# Mutating an antibody Fv against chorismate mutase

Chorismate mutase converts chorismate to prephenate on the pathway to phenylalanine and tyrosine. The site studied here combined helical surfaces, bearing both charged and nonpolar side chains, with a neighbouring loop.

Target sequence: MRPFSLVALAALSLAGCTTTSTDSPALAPLLDAIEQRLSLAEDVALHKWDQGQPVQATQREQQVLAHVRAAAPAYGLTPQRAEAFFADQIEANKLVQYTLLSRWHRQGVAPDTPRQDLQQQLRPQLDRLQATLLGQLATFEQQPPRACAARLADALASRPVDNLTRNALIRATGQLCDKP

Starting Fv: VH: EVQLQESGPSLVKPSQTLSLTCSVTGDSIFGDSSSWIRKFPGNKLEYMGYIRFNGVASYHPSLKSRISITRDTSKNQHYLQLSSVTTEDTATYYCANGNGRYWGEGTLVTVSA VL: DIVLTQSPATLSVTPGDSVSLSCRASQSVSKLLHWYQQKSHESPRLLIKYAKDLLSGIPSRFSGSGSGTDFTLSINSVETEDFGMYFCQQSGGSPATFGGGTKLEIK

Predicted structure:
Amino acid sequence: MRPFSLVALAALSLAGCTTTSTDSPALAPLLDAIEQRLSLAEDVALHKWDQGQPVQATQREQQVLAHVRAAAPAYGLTPQRAEAFFADQIEANKLVQYTLLSRWHRQGVAPDTPRQDLQQQLRPQLDRLQATLLGQLATFEQQPPRACAARLADALASRPVDNLTRNALIRATGQLCDKP
Amino acid sequence: EVQLQESGPSLVKPSQTLSLTCSVTGDSIFGDSSSWIRKFPGNKLEYMGYIRFNGVASYHPSLKSRISITRDTSKNQHYLQLSSVTTEDTATYYCANGNGRYWGEGTLVTVSA
Amino acid sequence: DIVLTQSPATLSVTPGDSVSLSCRASQSVSKLLHWYQQKSHESPRLLIKYAKDLLSGIPSRFSGSGSGTDFTLSINSVETEDFGMYFCQQSGGSPATFGGGTKLEIK
């Protein structure tokens, strides 16, 4: 009696998903790259735990931002845009580190996971991801989605990640939809 | 107080998949690493692998082709699957949380025809 | 894999004795070595993290020392509840590994 109505509802659902995917194909790869950088935050926190060092590293952070500003023109990004984006990456990474360290301090122990050396292993990985992130930001800037904030919110809500990672992704994209 | 309890079969046939559940009460597994360890006859312990707070798992290289560690933070549970078992997988299986502070009671799993 | 060699395999002692258990790593693990106790039909119990950091609730008669490749667990004045297996475990290299254990038994 009503086969067309059921087919129409299914078609609308598929059209909605398709529209989201085709409107900004660069958003998902950018979020993937941000998540990849965030995945190193635990290993950095383990280093800080082992050495008794603070999470905040103001001079190092300023050096990273200076390098990002200098690299930005080669990607077609303004230095200010690249810096704002990467400041959000740094703060999101620190959010994860502070959260994990707070839990470990309450427990009196940190995970038994094998350690990576900060200088020889972790920082080179972070440096490679800096280049990846600038490239992905540049691609995203060439064709940003219509209604950027709403599309970003939907993408963040639907990602299959834990709550800490989701909150860090929200922090990492805090200025993404701001007008340049 | 934090408590861990393993559950699953005590007898598995060769070539089958061993599936175990760890149920955690008294604390959230969010923000924690969840791990599986087994003790063979003869008192040898093997660290099988763990899953991080963000859902990324790491495994002992000798098990990597047949092991899966997963979790459900809404149920406060984590899971072990070990495929293609042989009699050499006979062991007491433990789950652990709190970075080694909390262990389950252990469950003996026998692999036998 | 980093091999942890524990010695002796068995220690037979009388309550009140003081003992030392050895764990030697095949390569440096820095201070990332941890000690567990396991009594018959019980789960492992974490005693010491990071070579020497005694966990809350563990008696002060237990202590740990060492760094790099050579580590020691000491028990001053063994009590009857201390008999059982003792394992070291490292997290300095991948994969994490356990030693073969030392059995502490009553003479």

All structures and binding outcomes below are computational predictions, and none was measured. Binder residues carry the prefix HC (heavy chain) or LC (light chain), and unprefixed residues belong to the target. Numbering runs sequentially along each chain.

At the start, CDR-H1 engaged R103, while CDR-H2 met the acidic pair E42 and D43 and a nonpolar patch around L100. CDR-H3 and the light chain lined the stretch from Q107 to R115. Each round mutated the incumbent, the best design up to that point.

## Round 1: LC S94R

With LC S94R, in CDR-L3, the design ranked far worse than the start. The serine had packed against P114, whereas the arginine variant could not be placed reliably on the target. A long, charged side chain may have been difficult to fit beside the rigid proline. The serine was retained.

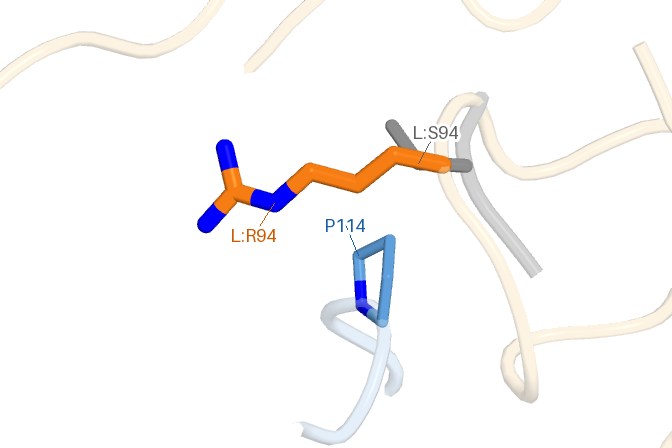
LC S94R beside P114, with the old side chain in gray, the new one in orange and the target in blue. Dashes in these pictures mark polar contacts in a single prediction; some don't hold up in repeat predictions, and the text doesn't count them.

## Round 2: HC N99G

The modelled interface improved greatly with HC N99G in CDR-H3. The asparagine had hydrogen-bonded to Q107 and the V109 backbone and packed against V109, A110 and P111. Glycine only grazed that loop.

Elsewhere, HC D27 gained a salt bridge to R106 and the HC G31 backbone bonded to W104, while HC F30 lost its packing on D162 and N163 and LC Y50 its bond to the A110 backbone. Glycine's small size and flexibility may have let the Fv settle more comfortably, outweighing the lost bonds. This design became the incumbent.

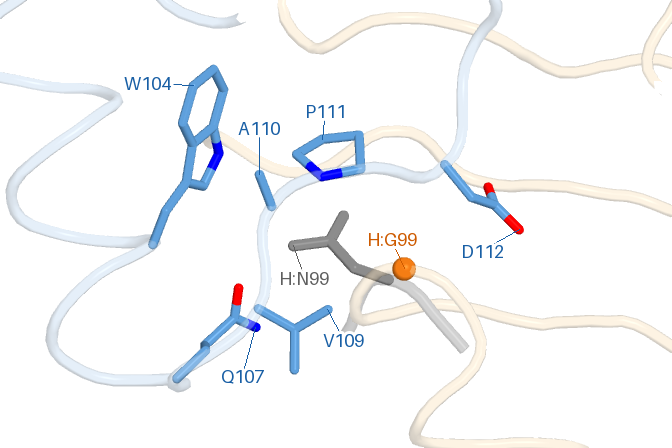
HC N99G with W104, Q107 and the target loop from V109 to D112.

## Round 3: HC D27S and HC F53S

Together, HC D27S in CDR-H1 and HC F53S in CDR-H2 scored far below the incumbent and were discarded. The aspartate had paired with R103 and R106, and the phenylalanine had covered V96, L100 and L164, along with E42 and D162. No dependable binding geometry emerged. Serine could replace neither the charge nor the broad nonpolar surface, but the two effects could not be separated.

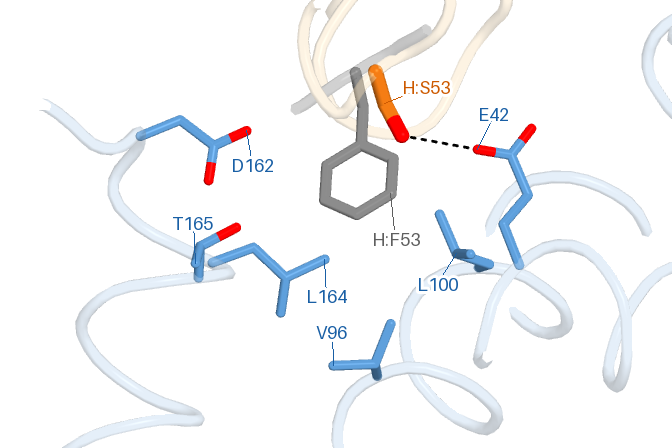
HC F53S among E42, V96, L100, D162 and L164.

## Round 4: HC F53L

HC F53L alone was predicted to destabilize the complex severely. Although leucine preserved the hydrophobic character of the position, the model no longer settled on an orientation for the Fv. The patch formed by V96, L100 and L164 probably needed the size and flat shape of the aromatic ring, which was kept.

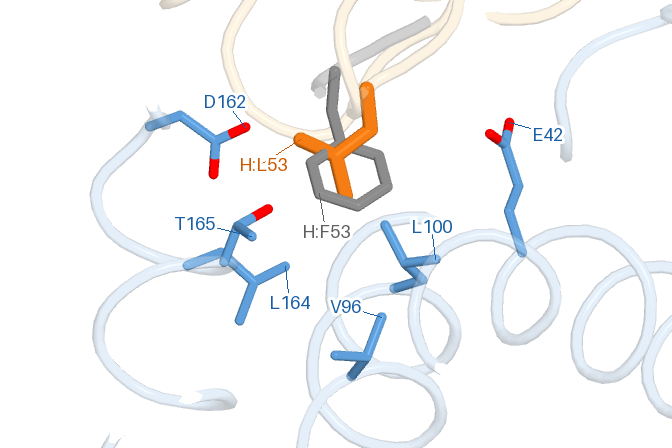
HC F53L facing V96, L100, L164 and their polar neighbours.

## Round 5: LC K49N

The framework mutation LC K49N left the ranking essentially unchanged. Lysine had rested against V109, which the shorter asparagine scarcely reached. LC Y50 gained hydrogen bonds to D50 and R115, while HC F53 lost its packing on E42. These shifts may have cancelled, and the incumbent stood.

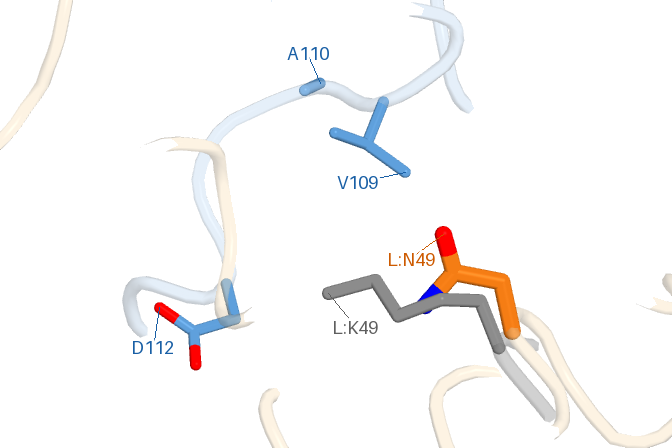
LC K49N near V109, A110 and D112.

## Round 6: HC D27V and HC D32S

The modelled interface deteriorated when HC D27V and HC D32S were combined in CDR-H1. Valine gave up the salt bridges to R103 and R106 and merely brushed Q107. HC D32 had lightly touched R103, Q107 and P111, of which serine reached only Q107. Removing two negative charges near the target's arginines was a plausible cause, although neither mutation was isolated. Both were dropped.

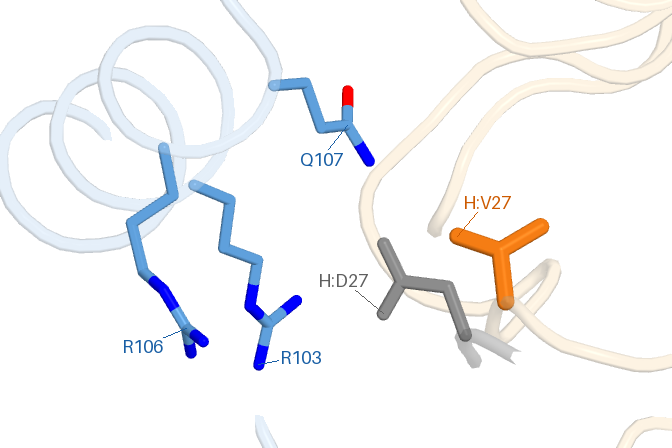
HC D27V with R103, R106 and Q107.

## Round 7: HC R52K

The predicted effect of HC R52K, in CDR-H2, was negative. Like arginine, lysine packed against E42 and formed a salt bridge with D43, and HC Y47 even gained packing on D112. The contacts therefore did not explain the decline. Arginine, whose broad guanidinium group may have suited the acidic pair better, stayed in place.

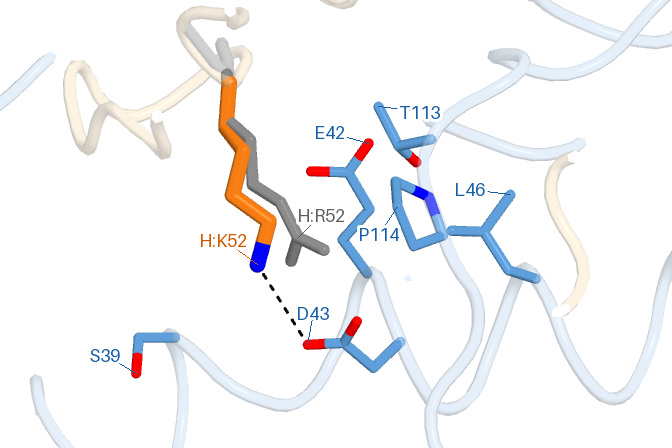
HC R52K beside E42 and D43, with S39, L46, T113 and P114.

## Round 8: HC R52Y and HC F53E

The CDR-H2 pair HC R52Y and HC F53E ranked far worse and was rejected. The variant had no well-defined placement. Tyrosine removed the positive charge that had paired with D43, and glutamate brought a negative charge to a nonpolar patch bordered by E42 and D162. Either mismatch could have been responsible.

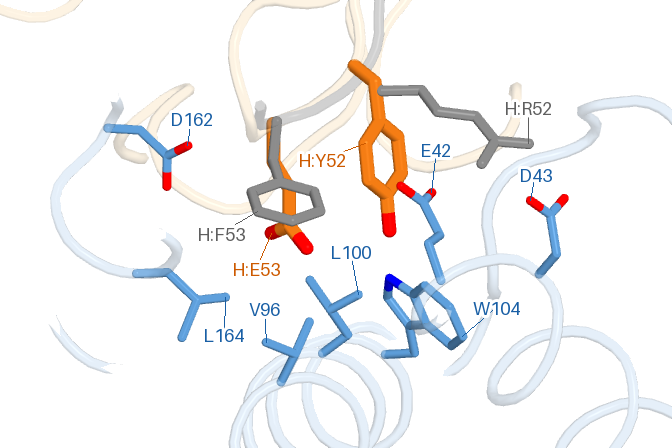
HC R52Y and HC F53E laid onto the earlier design's pose, near E42, D43, V96, L100 and L164.

## Round 9: HC D27A

HC D27A scored about level with the incumbent and was not adopted. Alanine lost the salt bridges to R103 and R106 and made no lasting contact of its own. Those bridges apparently contributed little, as often happens when water competes for exposed charges. By inference, their loss alone did not account for rounds 3 and 6.

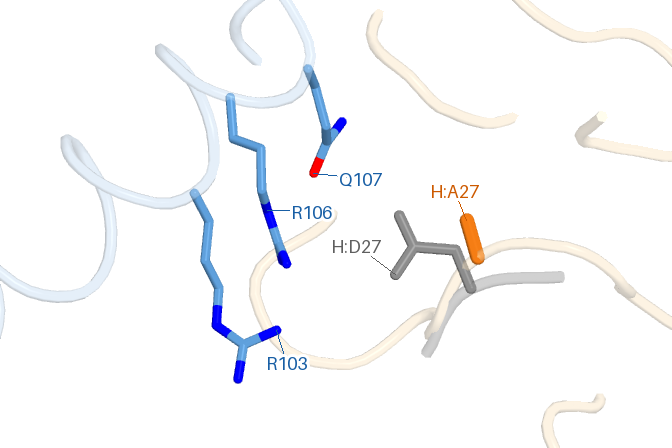
HC D27A alongside R103, R106 and Q107.

## Round 10: HC D27G and HC F30D

Combining HC D27G with HC F30D in CDR-H1 was predicted to stabilize the complex. Glycine, like alanine, gave up the salt bridges and made no persistent contact. HC D30 kept the backbone hydrogen bond to R103 but lost the phenylalanine's packing on L164 and lay near the like-charged D162. LC Y50 recovered its bond to the A110 backbone, while HC G31 lost its bond to W104.

These contacts offered no clear explanation. Glycine and aspartate both suit turns, so the loop may have adopted a more favorable shape, but neither could be credited alone. Both entered the incumbent.

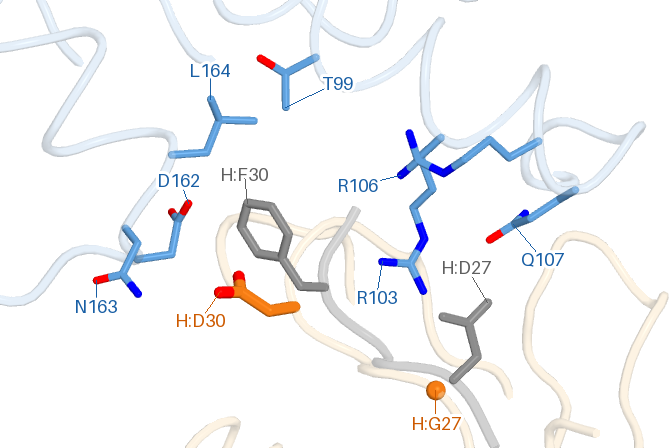
HC F30D and HC D27G with R103, R106, D162, N163 and L164.

## Round 11: HC R52H and LC H34R

HC R52H, paired with LC H34R in CDR-L1, had a strongly negative predicted effect. In the incumbent, HC R52 bridged both E42 and D43, and LC H34 just reached D112. The variant's position on the target was uncertain. Histidine, shorter and mostly neutral, probably served the acidic pair poorly, and the new arginine may have crowded the interface. Neither was kept.

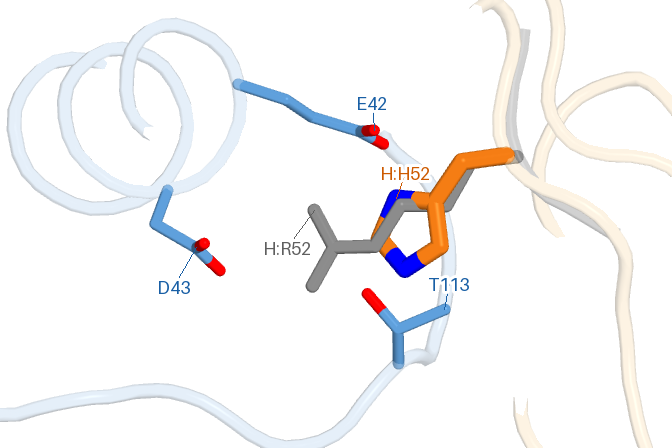
HC R52H near E42, D43 and T113.

## Round 12: HC S33N and LC Y50K

The ranking held steady with HC S33N in CDR-H1 and LC Y50K in CDR-L2. Asparagine preserved the packing on P111 and added hydrogen bonds to E42 and T113. Lysine only skimmed W49 and D50, giving up tyrosine's packing on W49 and its bonds to W49 and the A110 backbone.

LC K49 now bonded to that backbone and LC L55 met V109, while HC F53 lost its packing on D162. Gains may have balanced losses, and the incumbent remained.

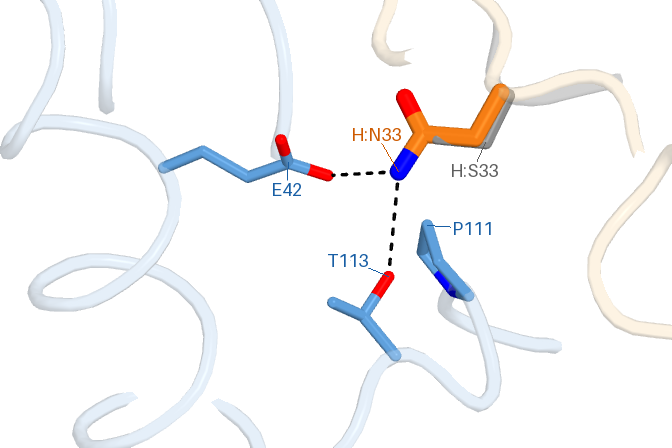
HC S33N with E42, P111 and T113.

## Round 13: HC N54S

With HC N54S in CDR-H2, the modelled interface deteriorated sharply. Asparagine had made only glancing contacts with S39, D162 and T165, and serine kept just the one with D162. Farther away, LC K49 lost its packing on V109 and LC Y50 its bond to the A110 backbone. Such modest changes hardly explained so large an effect. The asparagine, which was retained, may have helped to shape the loop carrying HC R52 and HC F53.

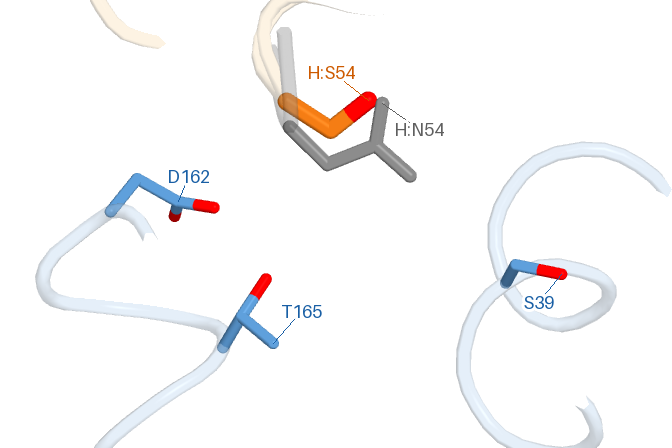
HC N54S near S39, D162 and T165.

## Round 14: LC S91F

LC S91F, in CDR-L3, scored above the incumbent and was carried forward. Serine had packed only against D112, whereas phenylalanine also reached T113 and R115. Around D112, HC Y47 gained a hydrogen bond and LC Q89 gained packing. LC K49 exchanged its V109 contact and its D112 salt bridge for a bond to the G108 backbone. The ring probably filled space along the target loop that serine had left open.

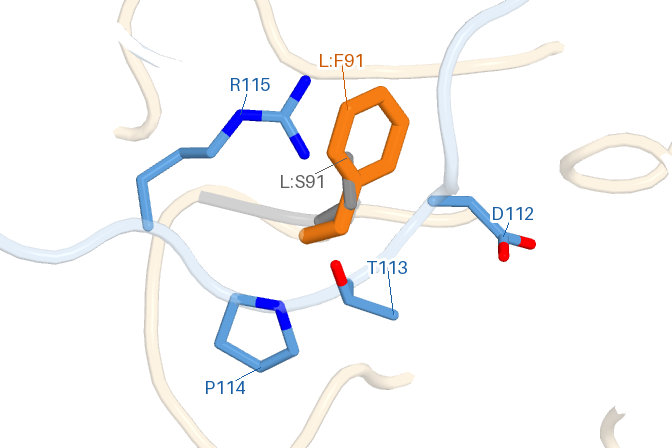
LC S91F against the target loop from D112 to R115.

## Round 15: HC R52Y and HC G99N

A design carrying HC R52Y and HC G99N ranked far worse and was set aside. It yielded no trustworthy bound structure. Tyrosine lacked the charge for salt bridges to E42 and D43, and asparagine restored the side chain whose removal had helped in round 2. Both may have contributed.

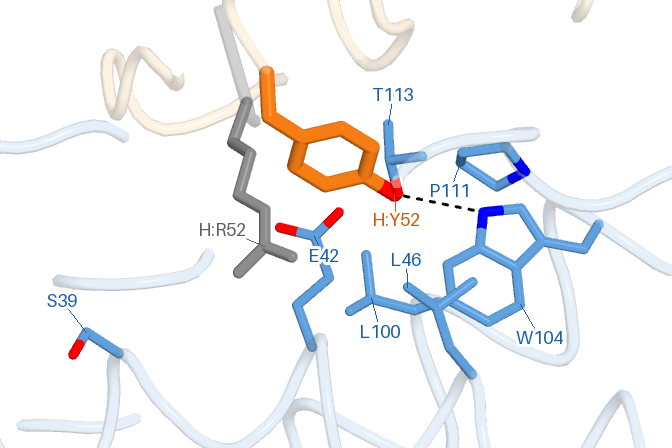
HC R52Y among target residues including E42, L46, W104 and P111.

## Round 16: HC R52Y and HC G99I

HC R52Y with HC G99I was predicted to destabilize the complex greatly, leaving the incumbent unchanged. Again the Fv could not be positioned with confidence. Besides the lost positive charge, a branched side chain now stood where glycine had skirted V109 through D112. Crowding was plausible, but the isoleucine's effect could not be separated from the tyrosine's.

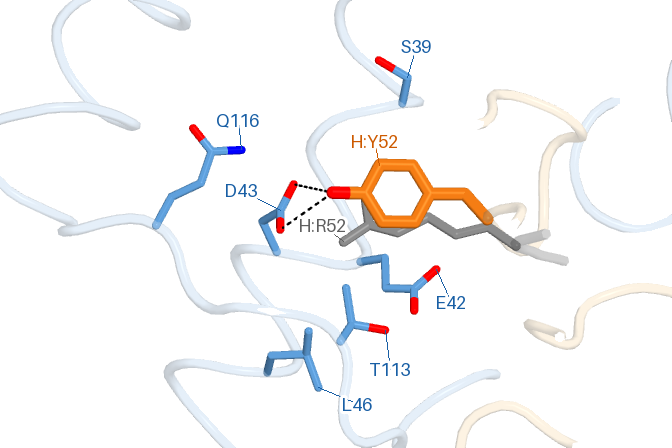
HC R52Y with S39, E42, D43, L46, T113 and Q116.

## The resulting design

The best design came from round 14 and carried HC D27G, HC F30D, HC N99G and LC S91F. It ranked far better than the start, and its interface was predicted with confidence.

Final Fv: VH: EVQLQESGPSLVKPSQTLSLTCSVTGGSIDGDSSSWIRKFPGNKLEYMGYIRFNGVASYHPSLKSRISITRDTSKNQHYLQLSSVTTEDTATYYCANGGGRYWGEGTLVTVSA VL: DIVLTQSPATLSVTPGDSVSLSCRASQSVSKLLHWYQQKSHESPRLLIKYAKDLLSGIPSRFSGSGSGTDFTLSINSVETEDFGMYFCQQFGGSPATFGGGTKLEIK

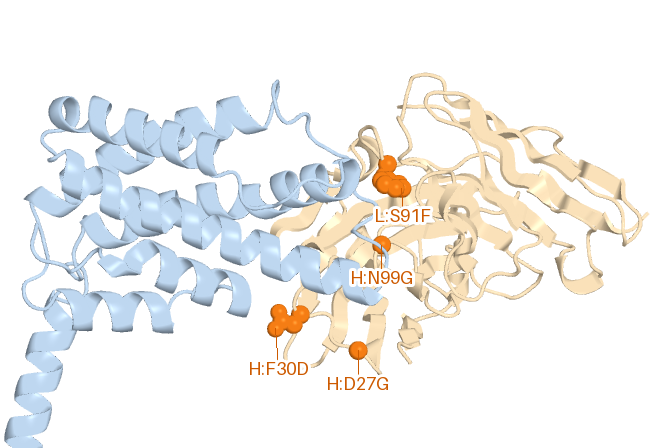
The whole final complex, with the target pale blue, the binder pale orange and the side chains that differ from the start as orange spheres.

## What the predictions favored

On the helical surface, the predictions favored arginine at HC 52 against E42 and D43, phenylalanine at HC 53 over V96, L100 and L164, and asparagine beside them at HC 54. Along the target loop, they preferred glycine at HC 99 and an aromatic ring at LC 91.

CDR-H1 held R103 through backbone hydrogen bonds from HC S28 and HC D30 and a salt bridge from HC D32. No charge was needed at HC 27, where glycine was favored in combination with aspartate at HC 30.

The changes to avoid were substitutions at HC 52 to HC 54, where even conservative ones ranked worse, arginine at LC 94, and probably any added bulk at HC 99.